Side-chain changes in a minibinder against an atypical PilZ protein

The target is the cyclic di-GMP receptor atypical PilZ domain-containing protein from Xanthomonadaceae.

Target sequence: MNADNARALVFGDTLACEETRPATFVPGALDANALRVACLRSDALLRAIAVVEDSRNEDGEERSTQELAMQRVEAKLDLLTALVATLVNSQEPHDPPQPIRWSALGVCLAVDTATASTATPGTVGMFRVQPCDWLPEALQLPATVLASVADGDGHHLWLRFQSLPPTLSAALERHLFRVHRRAIAESRRPR

Starting binder sequence: SPPLTRRQRRLWRRVQRRIASGDDSGENVIRIIEDLISVTFDAIADGNREATLRFARELFKALQ

In silico complex, binder last:
């Protein structure tokens, strides 16, 4: 498959964001249970990010209606407990920052020569990405290599996400909308 | 250790005021917990590990 066809599959009618993140592709087939666990964990991480980012914008002066607050307190407390445990046991991500362009359907990832040599078209594996600076955890998203393109001084892999549960796909799309909104806000900030 | 952000200081002061009020109603307790959750999330996103652990400890005390 060539780059133009891969681009259409990954970005067609879907919001795409460009950023530089610690990221890589890890080739290797996983059994069904490992794929399920990776997807559940990635979904939980994206939901955690959403709660934290939304919480920063919800600091209202007054809150008189309490039924919704109770439900959100319980959910936030469970999440916070898990996040604190993660941060206590955290380790630095070791993937180098790479330019990526990604959507809910897939990603174009810059890679080094070693990764490119093992990631031929049709190879299955995991796209691994740290989605924000404060969370020392990576998403693990099942993917298949659509194309491997060498240009100039580098290699780019075109990856299609495979069999993402609908809830994970939706969480990823919402995350990318937040990334998009931040990019727009940054472009409008005066120098 | 890094200093607290303005939002962290504001939330923390609000927690302290609610505790000092002596109001032990369920509504006030929920507000204290909400603000402690919020300030802990803010410290997490700020990357301030010391503040995160400090506020998490205060949150867990409030839950007892």
């Amino acid at each position: 498959m060539n780059a133009d066809n891969a681009r259409a599959l990954v970005f067609g009618d879907t919001l795409a964001c460009e950023e530089t993140r610690p990221a890589t592709f890890v080739p290797g087939a996983l059994d069904a249970n490992a794929l399920r666990v990776a997807c559940l964990r990635s979904d939980a991480l994206l939901r955690a990010i959403a709660v934290v980012e939304d919480s920063r914008n919800e600091d209202g002066e007054e809150r008189s209606t309490q039924e919704l607050a109770m439900q959100r307190v319980e959910a936030k407390l469970d999440l916070l407990t898990a996040l604190v445990a993660t941060l206590v046991n955290s380790q630095e991500p070791h993937d180098p920052p790479q330019p990526i362009r990604w959507s809910a359907l897939g990603v174009c990832l810059a890679v080094d020569t070693a990764t490119a040599s093992t990631a031929t078209p049709g190879t299955v594996g995991m796209f691994r990405v740290q989605p924000c600076d404060w969370l020392p955890e990576a998403l693990q998203l099942p993917a298949t290599v659509l194309a491997s393109v060498a240009d100039g001084d580098g290699h780019h892999l075109w990856l299609r996400f495979q069999s993402l549960p609908p809830t994970l796909s939706a969480a990823l799309e919402r995350h990318l909308f937040r990334v998009h909104r931040r990019a727009i806000a940054e472009s409008r900030r005066p120098r | 250790s890094p200093p607290l952000t303005r939002r962290q200081r504001r939330l923390w002061r609000r927690v302290q005021r609610r505790i000092a009020s002596g109001d032990d109603s369920g509504e006030n307790v929920i507000r204290i917990i909400e603000d402690l959750i919020s300030v802990t999330f803010d410290a997490i996103a700020d990357g301030n590990r010391e503040a995160t652990l400090r506020f998490a400890r205060e949150l867990f005390k409030a839950l007892q």

Every structure and every effect on binding described here is computed, not measured.

Design 1. Consider D42→W/F60→N, made in the starting binder, which is the reference until a design outranks it. Binder D42 forms a salt bridge with target R56, and binder F60 grazes target T81. Does the pair raise, lower, or preserve binding?

Prediction: Lowers it sharply. The variant cannot be placed on the target with confidence. Losing the salt bridge or trading an aromatic ring for a polar amide could each matter, and this design cannot separate them.

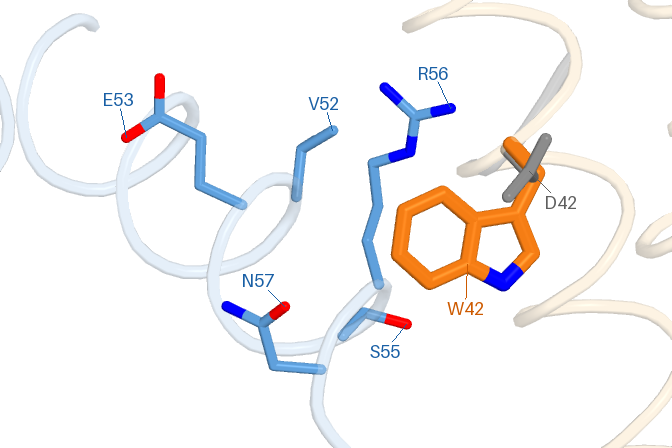
D42→W, overlaid on the reference pose, with the old side chain in gray, the new one in orange, and target residues including S55 and R56 in blue. In every panel, a dashed line is a polar contact in that particular model; the discussion ignores those that don't recur across predictions.

Design 2. L59, on the binder's third helix, rests against target L77. Is the L59→V variant a stronger or weaker binder than the reference?

Prediction: Much stronger, and it becomes the reference. V59 lies against target L80, and binder E34 gains a salt bridge with target R72. The shorter hydrophobic side chain may let the helices settle together more comfortably.

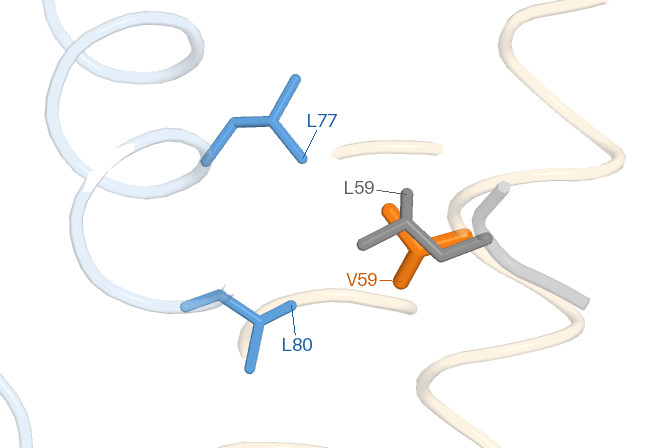
L59→V beside target L77 and L80.

Design 3. R49, also on the binder's third helix, hydrogen-bonds to the backbone of target L87. Good or bad for binding: R49→K?

Prediction: Neither good nor bad, so the reference stays. Lysine keeps the positive charge but finds no lasting partner on the target, which suggests that the hydrogen bond contributes little.

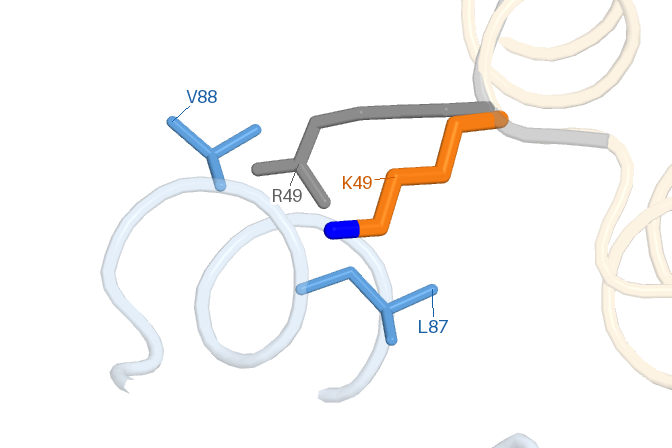
R49→K near target L87 and V88.

Design 4. Consider F41→L on the binder's second helix, where the ring sits among target V51, V52, K76, L79 and L80. Does it raise, lower, or preserve binding?

Prediction: Lowers it greatly. Leucine reaches only target L79 and L80, and probably leaves part of this hydrophobic hollow empty. Among other shifts, binder R49 loses its hydrogen bond and binder D35 comes close to the like-charged target E61.

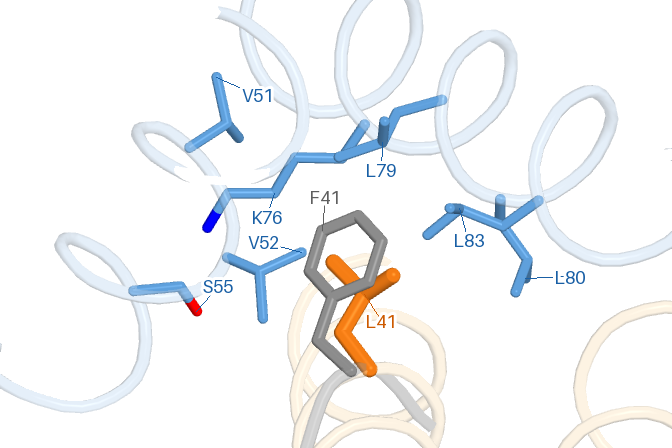
F41→L among target V51, V52, K76, L79 and L80.

Design 5. I44, on the binder's second helix, nestles against target L83, L87 and W134. Is the I44→W variant a stronger or weaker binder than the reference?

Prediction: Far weaker. No reliable bound arrangement emerges. Tryptophan is hydrophobic, like this patch, but its rigid double ring is probably too bulky for the space.

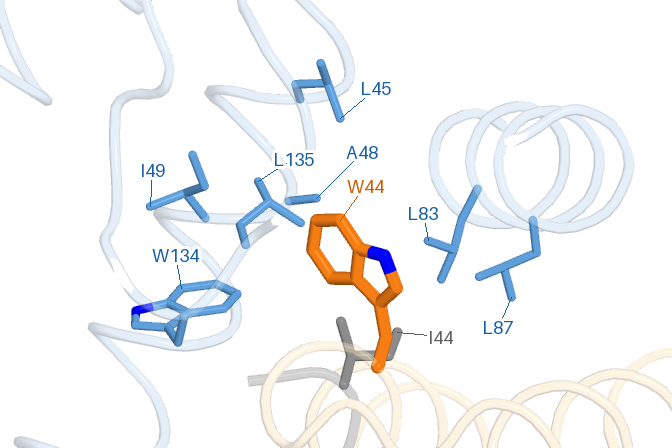
I44→W with target residues including L83, L87 and W134.

Design 6. R7, on the binder's first helix, leans on target R56 and hydrogen-bonds to the backbone of target S55 and R56. Good or bad for binding: R7→E?

Prediction: Very bad. E7 holds no stable contact with the target. Glutamate cannot donate hydrogen bonds to backbone carbonyls as arginine does, and the nearby acidic target loop containing E58 and D59 may repel it.

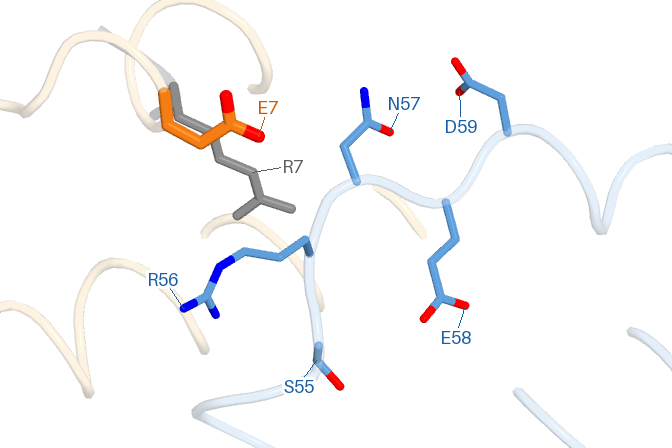
R7→E alongside target S55 through D59.

Design 7. Consider I30→L on the binder's second helix, where isoleucine touches target Q66 and M70. Does it raise, lower, or preserve binding?

Prediction: Preserves it, and the reference keeps I30. Leucine meets target A69, M70 and V73, while binder R14 gains a hydrogen bond to the backbone of target D59. This surface seems to accept either hydrophobic shape.

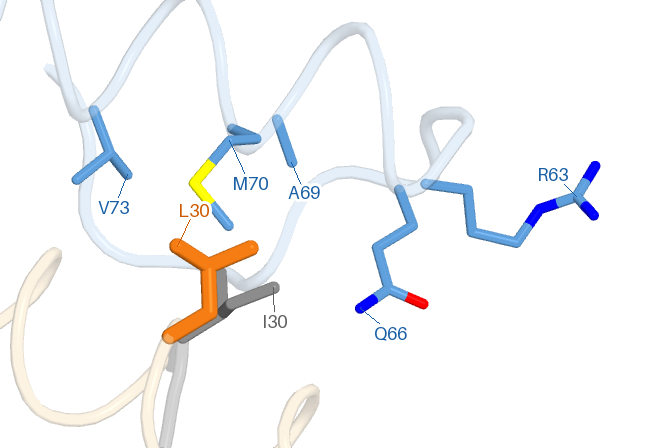
I30→L facing target Q66, A69, M70 and V73.

Design 8. Binder T40 touches target L80, and its neighbor F41 occupies the hollow lined by target V51, V52, K76, L79 and L80. Is the T40→S/F41→V variant a stronger or weaker binder than the reference?

Prediction: Much weaker. How it would dock is uncertain. Design 4 makes the missing ring a plausible cause, but both side chains shrink here, so neither can be singled out.

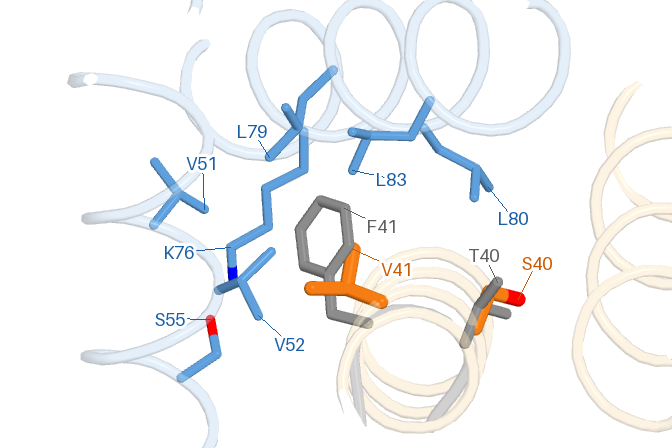
T40→S/F41→V with target V52, K76, L79 and L80.

Design 9. Binder F41 spans two target helices, touching V51 and V52 on one and K76, L79 and L80 on the other. Good or bad for binding: F41→I?

Prediction: Very bad. The modelled complex is too uncertain to yield contacts. Isoleucine is shorter and branches next to the backbone, so it probably cannot bridge the same distance.

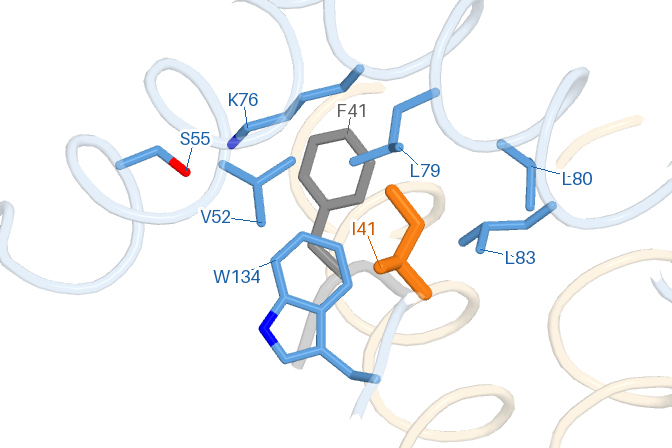
F41→I amid target V52, K76, L79, L80 and L83.

Design 10. Consider F41→M, which puts a flexible chain where the binder's ring meets those two target helices. Does it raise, lower, or preserve binding?

Prediction: Lowers it. Methionine still touches target V51, V52, K76, L79 and L80, so the contacts alone do not explain the loss. Its reach may account for a milder penalty than leucine or isoleucine brings, while a flat, rigid ring presumably fills the space best.

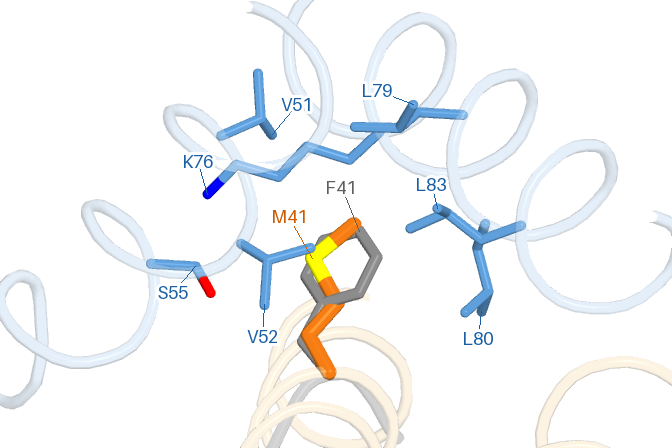
F41→M among target V51, V52, K76, L79 and L80.

Design 11. Binder I30 lies against target Q66 and M70. Is the I30→E variant a stronger or weaker binder than the reference?

Prediction: Weaker. Glutamate hydrogen-bonds to target Q66 but gives up the packing against M70. Since leucine is tolerated here, nonpolar contact appears to be worth more than the new polar bond.

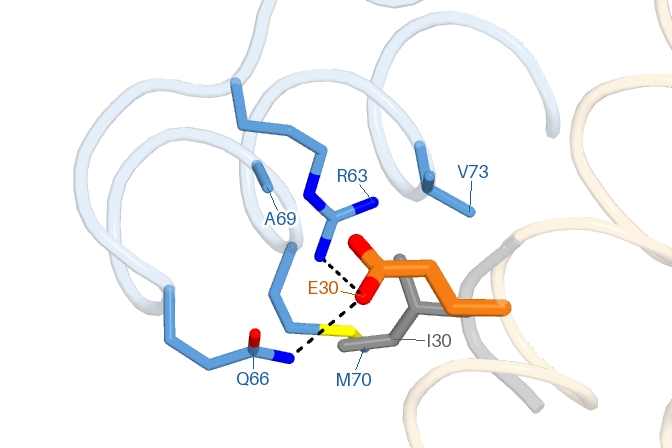
I30→E near target R63, Q66 and M70.

Design 12. The reference still has F41 tucked against target V51, V52, K76, L79 and L80. Good or bad for binding: F41→A?

Prediction: Very bad. The binder finds no convincing seat on the target. A lone methyl group likely leaves most of the hollow unfilled.

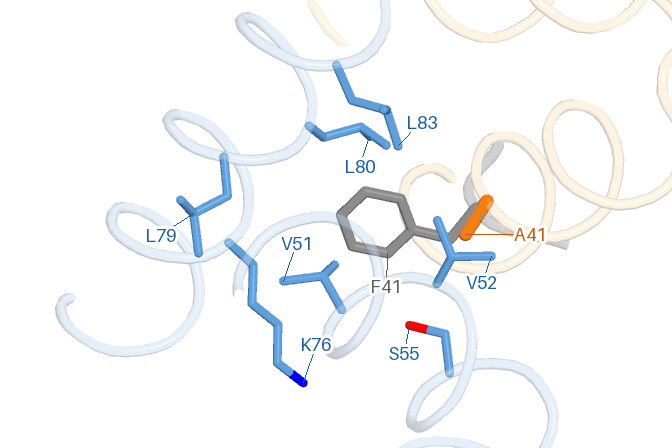
F41→A with target V51, V52, K76, L79 and L80.

Design 13. Consider I33→A/L63→Y. I33, on the binder's second helix, only brushes target V73, while L63, on its third, rests on target L77. Does the pair raise, lower, or preserve binding?

Prediction: Raises it, and both changes join V59 in the reference. A33 now sits against target V73, and Y63 keeps the contact with L77. Target V73 also gains binder I37 as a neighbor and loses binder E34. Alanine may allow a closer approach, or tyrosine may cover more surface, but neither is tested alone.

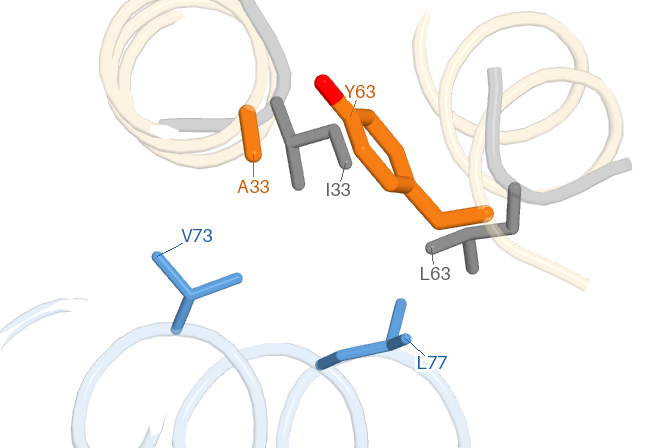
I33→A/L63→Y beside target V73 and L77.

Design 14. In this reference, binder F41 touches target S55 and L83 as well as V51, V52, K76, L79 and L80. Is the F41→M variant a stronger or weaker binder in this setting?

Prediction: Weaker. Methionine retains only target V51, V52 and L79. The same result in two backgrounds supports the idea that the hollow prefers a broad aromatic ring.

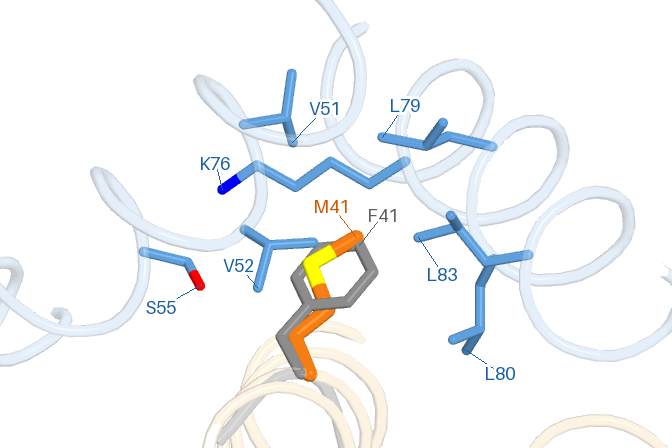
F41→M with target V51, V52, S55, L79 and L83.

Design 15. Binder I44 contacts the hydrophobic patch formed by target L83, L87 and W134. Good or bad for binding: I44→M?

Prediction: Good, and M44 enters the reference. Methionine keeps those partners and extends to target V52. Elsewhere, binder F60 picks up target V84, and binder F41 loses target V51. A slender, flexible chain can probably reach into space that isoleucine misses, without the crowding suspected for tryptophan.

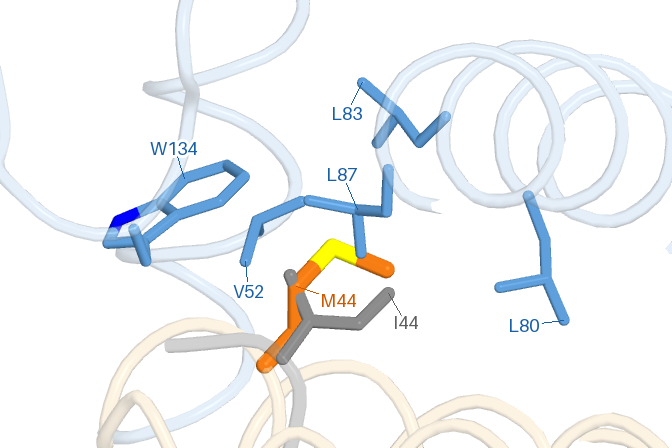
I44→M among target V52, L83, L87 and W134.

Design 16. Consider I37→F/A45→G, both on the binder's second helix. I37 lies against target K76 and L77, and A45 against target R56. Does the pair raise, lower, or preserve binding?

Prediction: Lowers it. F37 adds contacts with target V73 and L80, while target R56 gains a hydrogen bond to the G45 backbone and a salt bridge with binder D46. These gains do not explain the decline. Glycine may loosen the helix or the ring may strain the fit, and the two effects cannot be told apart.

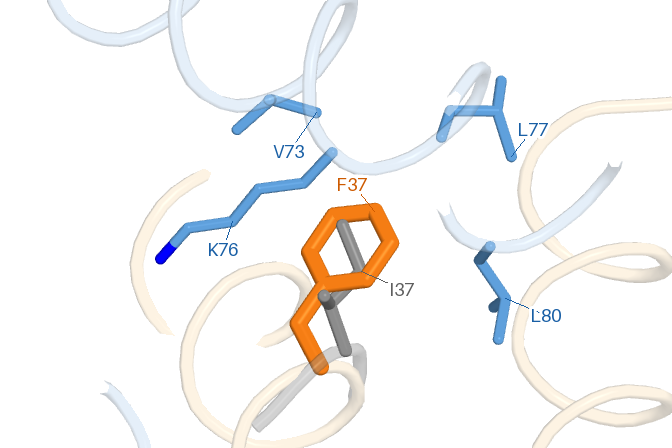
I37→F facing target V73, K76, L77 and L80.

Design 17. Binder R7 now hydrogen-bonds to the backbone of target S55, R56 and E58, leans on R56 and forms a salt bridge with D59. Binder M44 touches target V52, L83, L87 and W134. Is the R7→Q/M44→V variant a stronger or weaker binder than the reference?

Prediction: Far weaker. No trustworthy complex is modelled. Glutamine lacks arginine's charge and valine lacks methionine's reach, so either or both could be responsible.

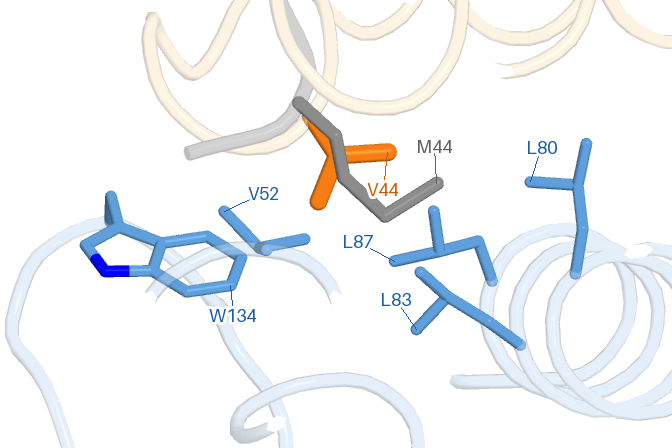
M44→V with target V52, L83, L87 and W134.

Design 18. D42, on the binder's second helix, lies against target R56 and forms a salt bridge with it. Good or bad for binding: D42→W on its own?

Prediction: Bad. Tryptophan still touches target R56 but cannot pair with its charge. Binder R7 also loses its packing against R56 and its hydrogen bonds to target S55 and E58, so the bulky ring may disturb the surrounding polar network. The loss is smaller than in design 1, but the references differ, so the gap cannot be assigned to F60→N.

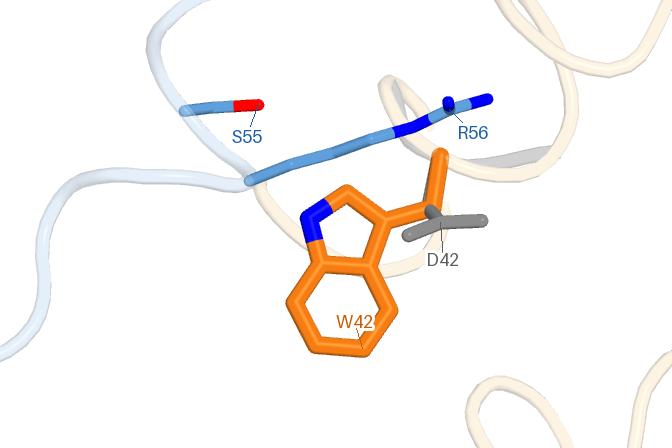
D42→W beside target S55 and R56.

The best overall is design 15, which carries I33→A/I44→M/L59→V/L63→Y. It is predicted to bind far better than the starting binder, and its interface is modelled with confidence.

Final binder sequence: SPPLTRRQRRLWRRVQRRIASGDDSGENVIRIAEDLISVTFDAMADGNREATLRFAREVFKAYQ

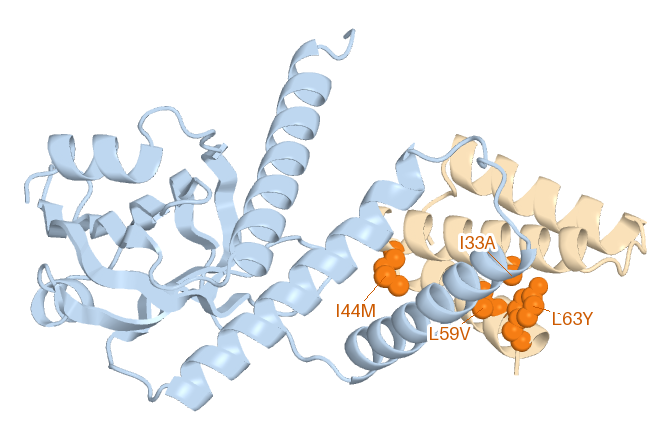
The whole final complex, with the target in pale blue, the binder in pale orange, and the side chains that differ from the start as orange spheres.

Against this target, the predictions favor well-fitted hydrophobic side chains along the target helix bearing V73, L77, L80, L83 and L87 and across to V52. Binder position 41 needs phenylalanine among the residues tried: methionine is worse, and leucine, isoleucine and alanine are far worse. Position 44 does best with flexible methionine, position 59 with compact valine, and position 30 with either isoleucine or leucine. A33 and Y63 are favored as a pair.

At the polar edge, the predictions favor arginine at binder position 7, facing the target backbone from S55 to E58 and the acidic D59, and aspartate at position 42, opposite target R56. Position 49 accepts lysine as well as arginine. They argue against negative charge at binder positions 7 and 30, tryptophan at 42 and 44, and the F37 and G45 combination, whose extra contacts come with weaker predicted binding.